# Fitting a helical minibinder to a plant lipid transfer-type domain

A surface that mixes methionines and valines with glutamines and aspartates poses two problems at once: a binder has to cover nonpolar side chains while accommodating polar and charged groups that would otherwise face water. The site studied here belongs to a bifunctional inhibitor/plant lipid transfer protein/seed storage helical domain-containing protein from Mesangiospermae.

Target sequence: MAMYFNTNILLLAFFAITGILFSGNNNNNMVVGDDCQGDMQGLVAQCSMYVQKGMPKMNPSQQCCSVIQKADMPCVCQHMTADVEKMIDMDKVIFVAQYCGRPVAPGTTCGSYTVPSPPTIA

Starting binder, 63 residues: SMLANLEFASELLEAEFKPRLEEEQRKARRGGSRAVERRVASLTAVLDSARFQLREVRAAMAQ

Every structure and binding outcome described here was predicted by computation, not measured. Each step applied several substitutions to the best design so far, and they were carried forward only where stated.

## The two binder helices

Step 1 evaluated F8Y, R20K and E56P, and this binder was predicted to bind far more weakly than the starting design. On binder helix 1, Phe8 had rested against target Ser48, Gln52 and Met87, while Arg20 had grazed the target. The variant could not be placed reliably. Proline may have disrupted helix 2, or the tyrosine hydroxyl may have fitted poorly.

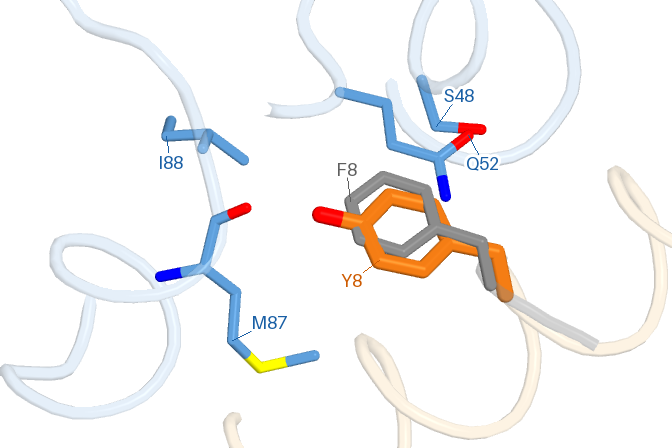
F8Y, laid onto the earlier pose, near target Ser48, Gln52 and Met87, with the old side chain gray, the new one orange and target residues blue. Each close-up shows one of several predicted models, with close polar atoms joined by dashes; the text goes by what most predictions agree on, which may be fewer bonds.

With R38Q and L43F in step 2, the modelled complex became much less stable. On binder helix 2, Arg38 had made no lasting contact and Leu43 had only brushed target Gln37. No dependable binding orientation emerged, which these sparse contacts did not explain.

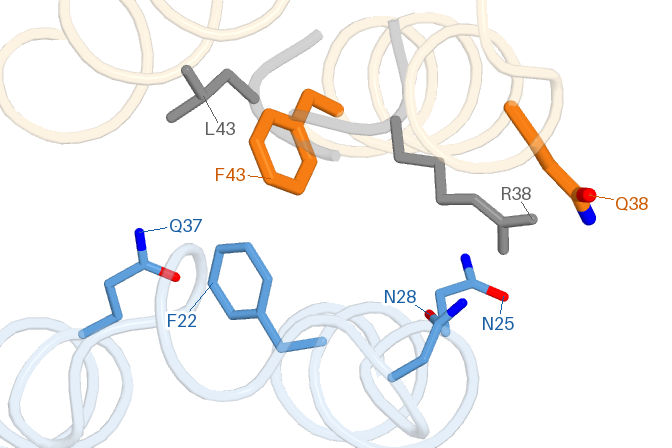
L43F and R38Q with target Phe22, Asn25, Asn28 and Gln37.

## The surface around target Met40 and Val44

In step 3, E11R and E16I were expected to raise affinity, and both were kept. Binder Glu16 had lain against target Met40 and hydrogen-bonded to the Thr81 backbone, whereas Ile16 lightly touched target Met40, Val44 and Val84. Arg11, like the glutamate before it, skimmed target Met87. The binder moved, trading the backbone hydrogen bond from its Ala15 to target Thr81 for one from its Ser42 to target Gln37. Removing a carboxylate from nonpolar surroundings plausibly helped.

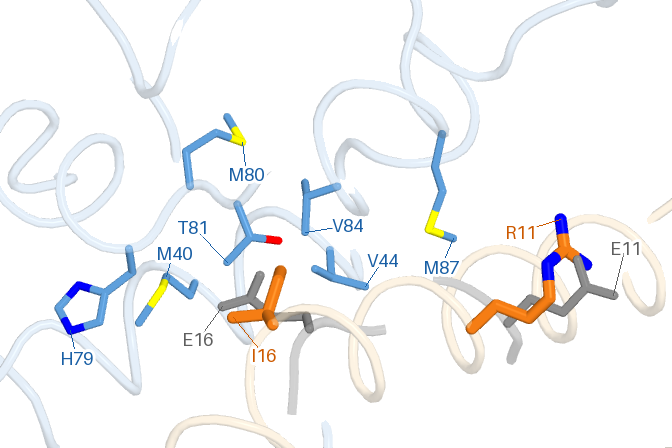
E16I and E11R with target Met40, Val44, Thr81, Val84 and Met87.

Relative to that design, L13F and E56W in step 4 weakened the predicted association. Binder Phe13 retained leucine's contact with target Val44 and added Gln41, while position 56 stayed out of contact. The binder shifted, perhaps to accommodate the larger ring.

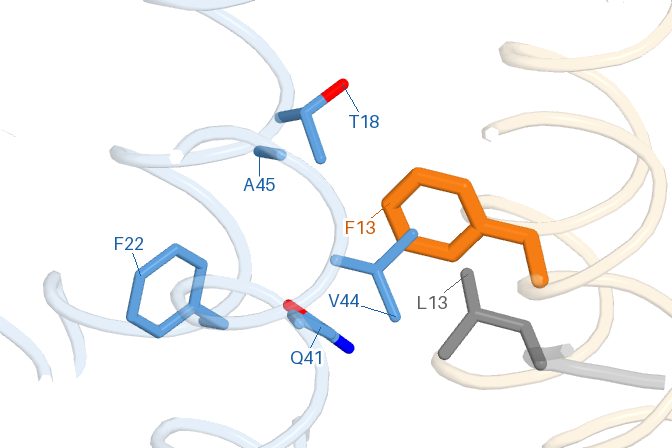
L13F with target Gln41, Val44 and Ala45.

Step 5 concerned N5M and F17L, with which predicted binding worsened. Binder Phe17 had covered target Gln37, Met40 and Gln41, but Leu17 scarcely reached Gln37. Met5 also met target Met49 more loosely than Asn5 had, and helix 2 lost its hold on target Gln37 and Gln41. Thinner packing at either substituted position could have been responsible.

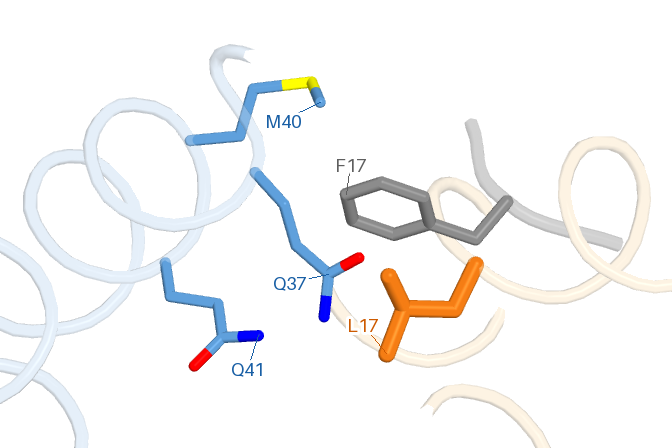
F17L with target Gln37, Met40 and Gln41.

The computed outcome for A9N and F17N in step 6 was a loss. Binder Asn9 hydrogen-bonded to target Ser48 and the Val44 backbone, where alanine had made only glancing contact. Asn17, however, gave up most of the ring's packing, and Asn5 left target Met49. The new hydrogen bonds apparently did not compensate.

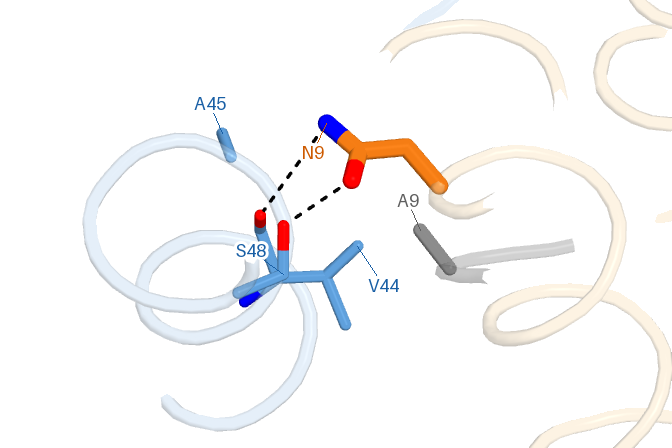
A9N with target Val44, Ala45 and Ser48.

Step 7 evaluated R11H, F17A and R20K, giving a binder predicted to bind far more weakly, with no reliable placement on the target. Alanine removed the ring that had covered target Met40, and lysine replaced an arginine that by then formed a salt bridge with target Asp34. Their effects could not be separated from that of His11.

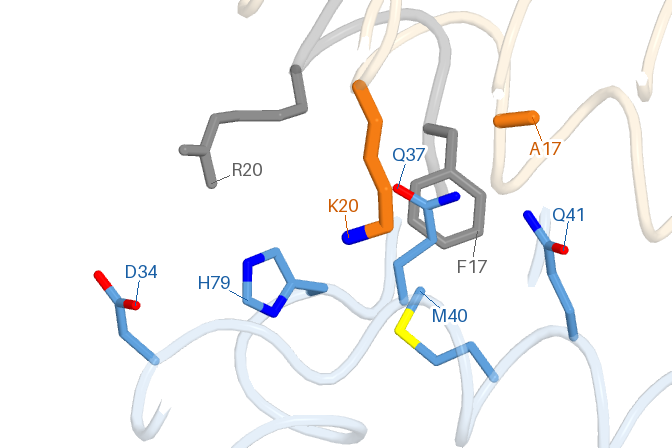
R20K and F17A with target Asp34, Gln37, Met40 and Gln41.

Once the binder acquired A15V, F17K and L43Q in step 8, the modelled complex was much less stable. Binder Val15 settled against target Asp83, Val84 and Met87. Lys17 hydrogen-bonded to target Gln37 and Gln41 but abandoned Met40, while Gln43 made only a marginal contact. Binder Leu13 also lost target Val44, and Ser42 and Val46 lost their partners. Polar contacts again seemed a poor exchange for aromatic packing.

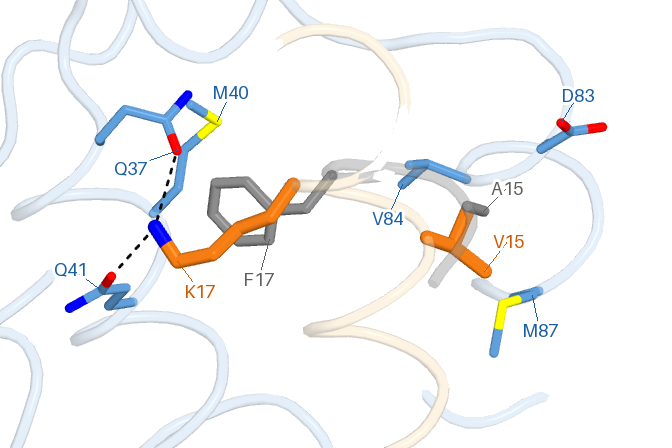
F17K and A15V with target Gln37, Met40, Gln41, Val84 and Met87.

In step 9, I16W and F17N were expected to lower affinity. Binder Trp16 engaged target Met40, Val76, Met80 and Val84, a fuller fit than isoleucine's, but Asn17 only grazed target Gln41. Added bulk next door did not appear to replace Phe17, although tryptophan alone went untested.

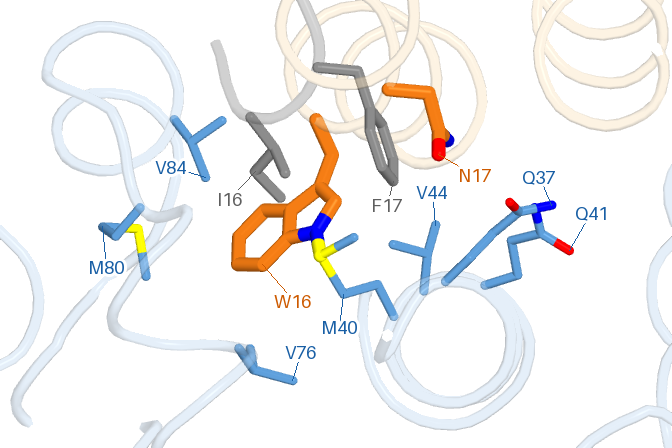
I16W and F17N with target Met40, Gln41, Val76, Met80 and Val84.

## The patch around target Met87

Relative to the best design so far, R11K and L43A in step 10 weakened the modelled association. Before and after, binder position 11 lightly touched target Met87, as position 43 did target Gln37. The binder moved, but the contacts offered no clear explanation.

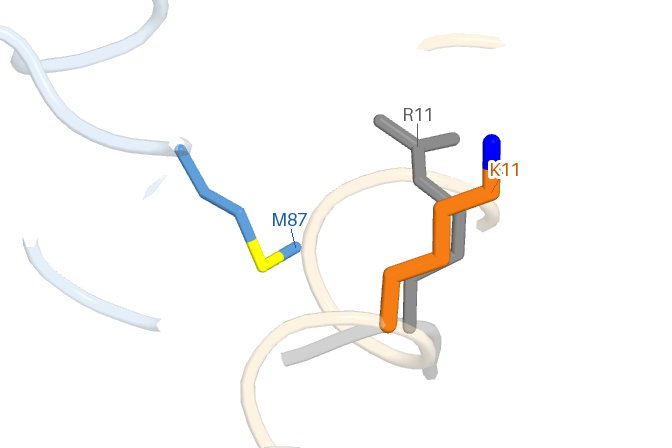
R11K with target Met87.

Step 11 concerned F8L and R11K, with which predicted binding declined. Binder Leu8 kept target Ser48 and Gln52 but no longer reached Met87, although binder Lys11 and Ala15 drew closer to that methionine. Aromatic rings pair well with methionine sulfur, so losing Phe8 may have mattered, but R11K had also featured in the preceding loss.

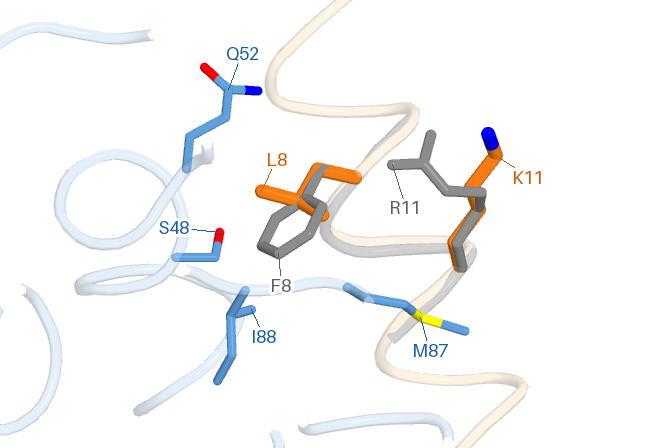
F8L and R11K with target Ser48, Gln52 and Met87.

The computed outcome for A15V, A45E and E56Q in step 12 was a gain, and all three were carried forward. Binder Ala15 had only skimmed the target, whereas Val15 fitted against target Asp83, Val84 and Met87. Neither helix 2 substitution made a lasting contact, so valine's added nonpolar bulk was the likeliest contributor, though it was not isolated. The same contacts had appeared in step 8, where the accompanying substitutions may have masked a benefit.

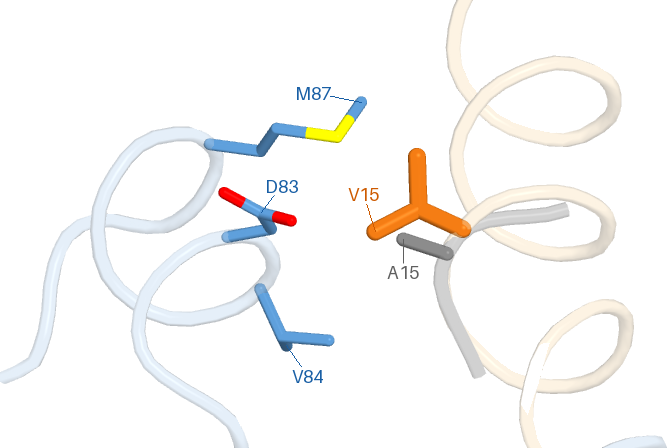
A15V with target Asp83, Val84 and Met87.

## The target's acidic loop

Step 13 evaluated E23R and V36I, and this binder, predicted to bind more strongly, became the best design so far. Neither position touched the target consistently before or after. As the binder shifted, its Arg20 gained a hydrogen bond to the target Asp35 backbone and its Phe17 slipped off target Met40. Reversing a negative charge near target Asp34 and Asp35 may have improved longer-range attraction.

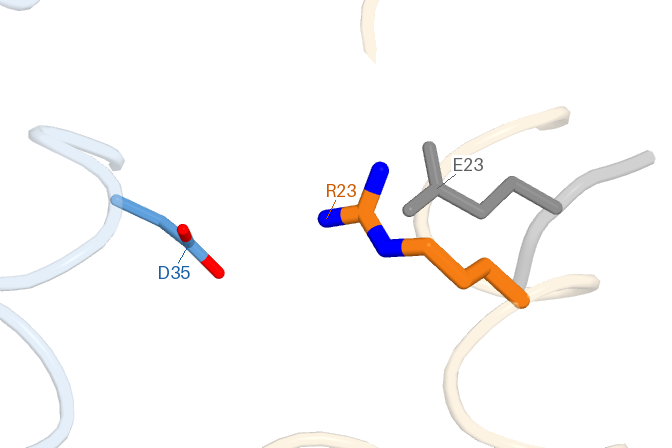
E23R with target Asp35.

With E24A and E45Q in step 14, the modelled complex became more stable, and both were retained. Binder Glu24 had sat close to the likewise negative target Asp35, whereas alanine made no contact. Position 45 remained off the interface, and binder Phe17 regained target Met40. Relief of charge repulsion was a plausible cause, suggesting that removing an unfavorable neighbor can be as useful as adding a contact.

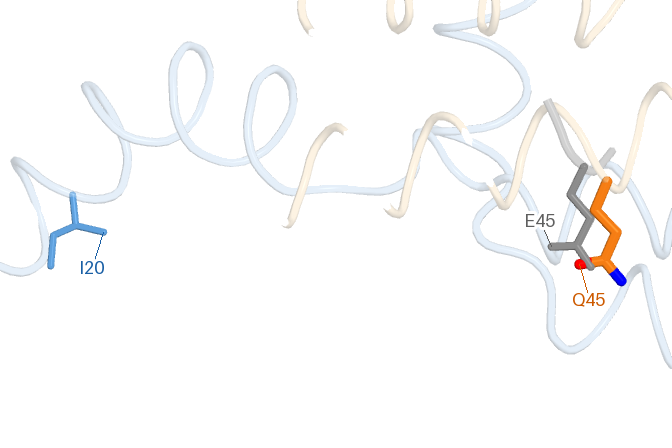
E45Q with target Ile20.

## The helix 1 packing face and its neighbors

In step 15, N5Y, L13F and L43F were expected to lower affinity sharply. Binder Asn5 had rested on target Met49 and Leu13 on target Val44, with Leu43 just reaching target Gln37. The variant had no trustworthy placement, so crowding by the new rings remained a conjecture.

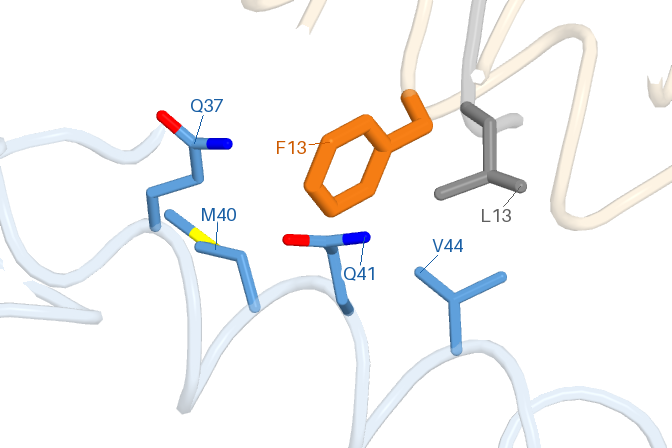
L13F, laid onto the earlier pose, with target Gln37, Met40, Gln41 and Val44.

Relative to the best design so far, F8N and L43Y in step 16 greatly weakened the predicted association. Binder Asn8 kept target Gln52 but lost Ser48 and Met87. Tyr43 pressed more closely on target Gln37, yet the binder moved and the salt bridge from its Arg39 to target Asp35 broke. Losses at both ends of the site probably contributed.

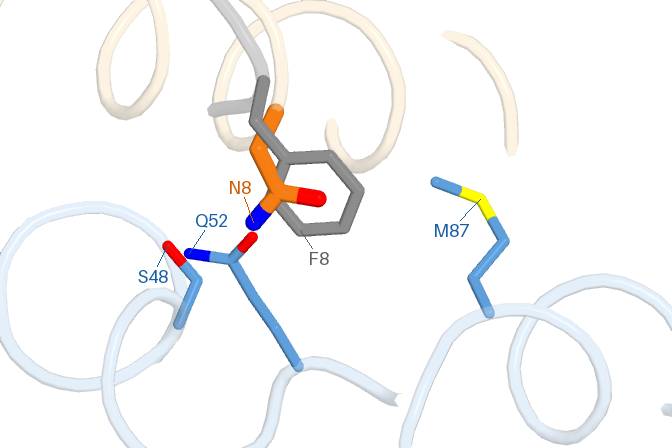
F8N, with the old binder laid onto the new pose, near target Ser48, Gln52 and Met87.

Step 17 concerned L12F and R20Y, with which predicted binding worsened severely. Binder Leu12 had nestled among target Val44, Met87 and Ile88, and Arg20 had hydrogen-bonded to the target Asp35 backbone. No reliable complex emerged. Phenylalanine may have fitted leucine's space poorly, and tyrosine offered the acidic loop no positive charge.

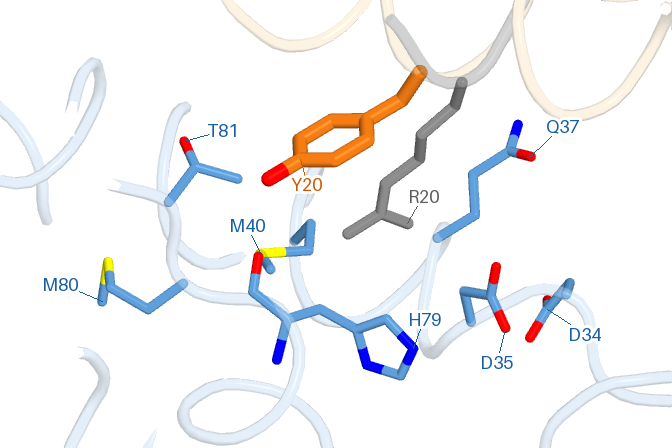
R20Y, laid onto the earlier pose, with target Asp34, Asp35 and His79.

The computed outcome for L13F and V46R in step 18 was a large loss. Binder Phe13 contacted target Gln41 in place of Val44, and Arg46 hydrogen-bonded to that glutamine, against which valine had packed. Binder Arg11, Phe17 and Arg20 lost their respective interactions with target Met87, Met40 and the Asp35 backbone, suggesting that the larger side chains had displaced helix 1.

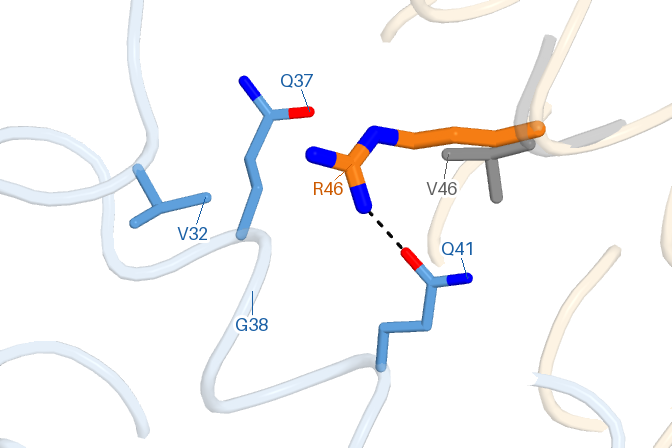
V46R, with the old binder laid onto the new pose, near target Gln37, Gly38 and Gln41.

Step 19 evaluated L12I and R20F, and this binder was predicted to bind far more weakly. Binder Ile12 retained target Val44 and Met87 but missed Ile88. Phe20 lay against target Met40 and His79 instead of Asp35, and Ser42 lost its hydrogen bond to target Gln37. Both the altered branching at position 12 and the lost loop contact could have been costly.

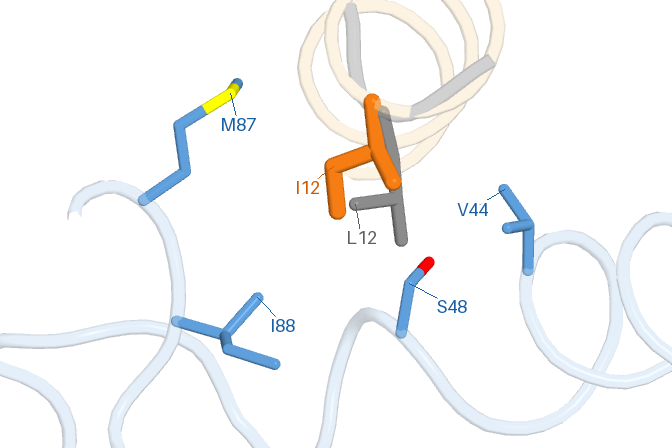
L12I, with the old binder laid onto the new pose, near target Val44, Met87 and Ile88.

## The whole interface

The best design overall came from step 14 and was predicted to bind far better than the starting binder. It carried E11R, A15V, E16I, E23R, E24A, V36I, A45Q and E56Q.

Final sequence: SMLANLEFASRLLEVIFKPRLERAQRKARRGGSRAIERRVASLTQVLDSARFQLRQVRAAMAQ

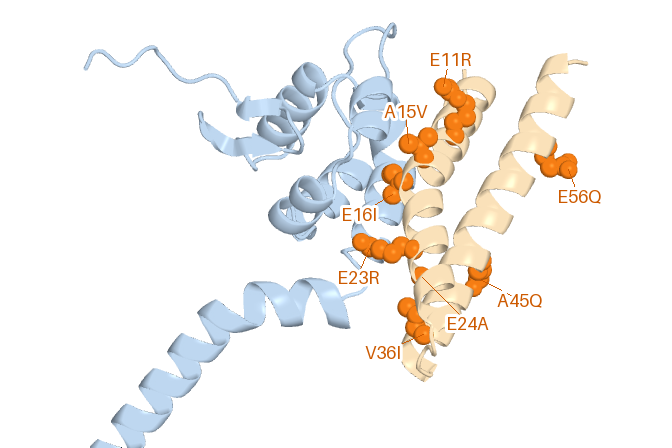
The final complex, with the target pale blue, the binder pale orange and side chains that differ from the start as orange spheres.

The predictions favored a closely fitted nonpolar face on binder helix 1: Phe8 against target Ser48, Gln52 and Met87, leucines at 12 and 13 around target Val44, and Phe17 across target Gln37, Met40 and Gln41. Every variant that replaced one of these fared worse, although each carried other substitutions too. Modest nonpolar side chains at binder positions 15 and 16, valine and isoleucine, accompanied gains, as did Arg11, which ended up against target Met87.

Toward the acidic loop, the predictions favored positive charge. In the confidently modelled final complex, binder Arg20 hydrogen-bonded to the target Asp35 backbone, while Arg23 and Arg39 formed salt bridges with that aspartate. On helix 2, the small Ser42 and Val46 met target Gln37 and Gln41, respectively.

The predictions argued against carboxylates beside target Met40 or Asp35, aromatic residues at binder positions 12, 13, 20 and 43, and hydrogen bonds gained at the expense of the existing nonpolar packing.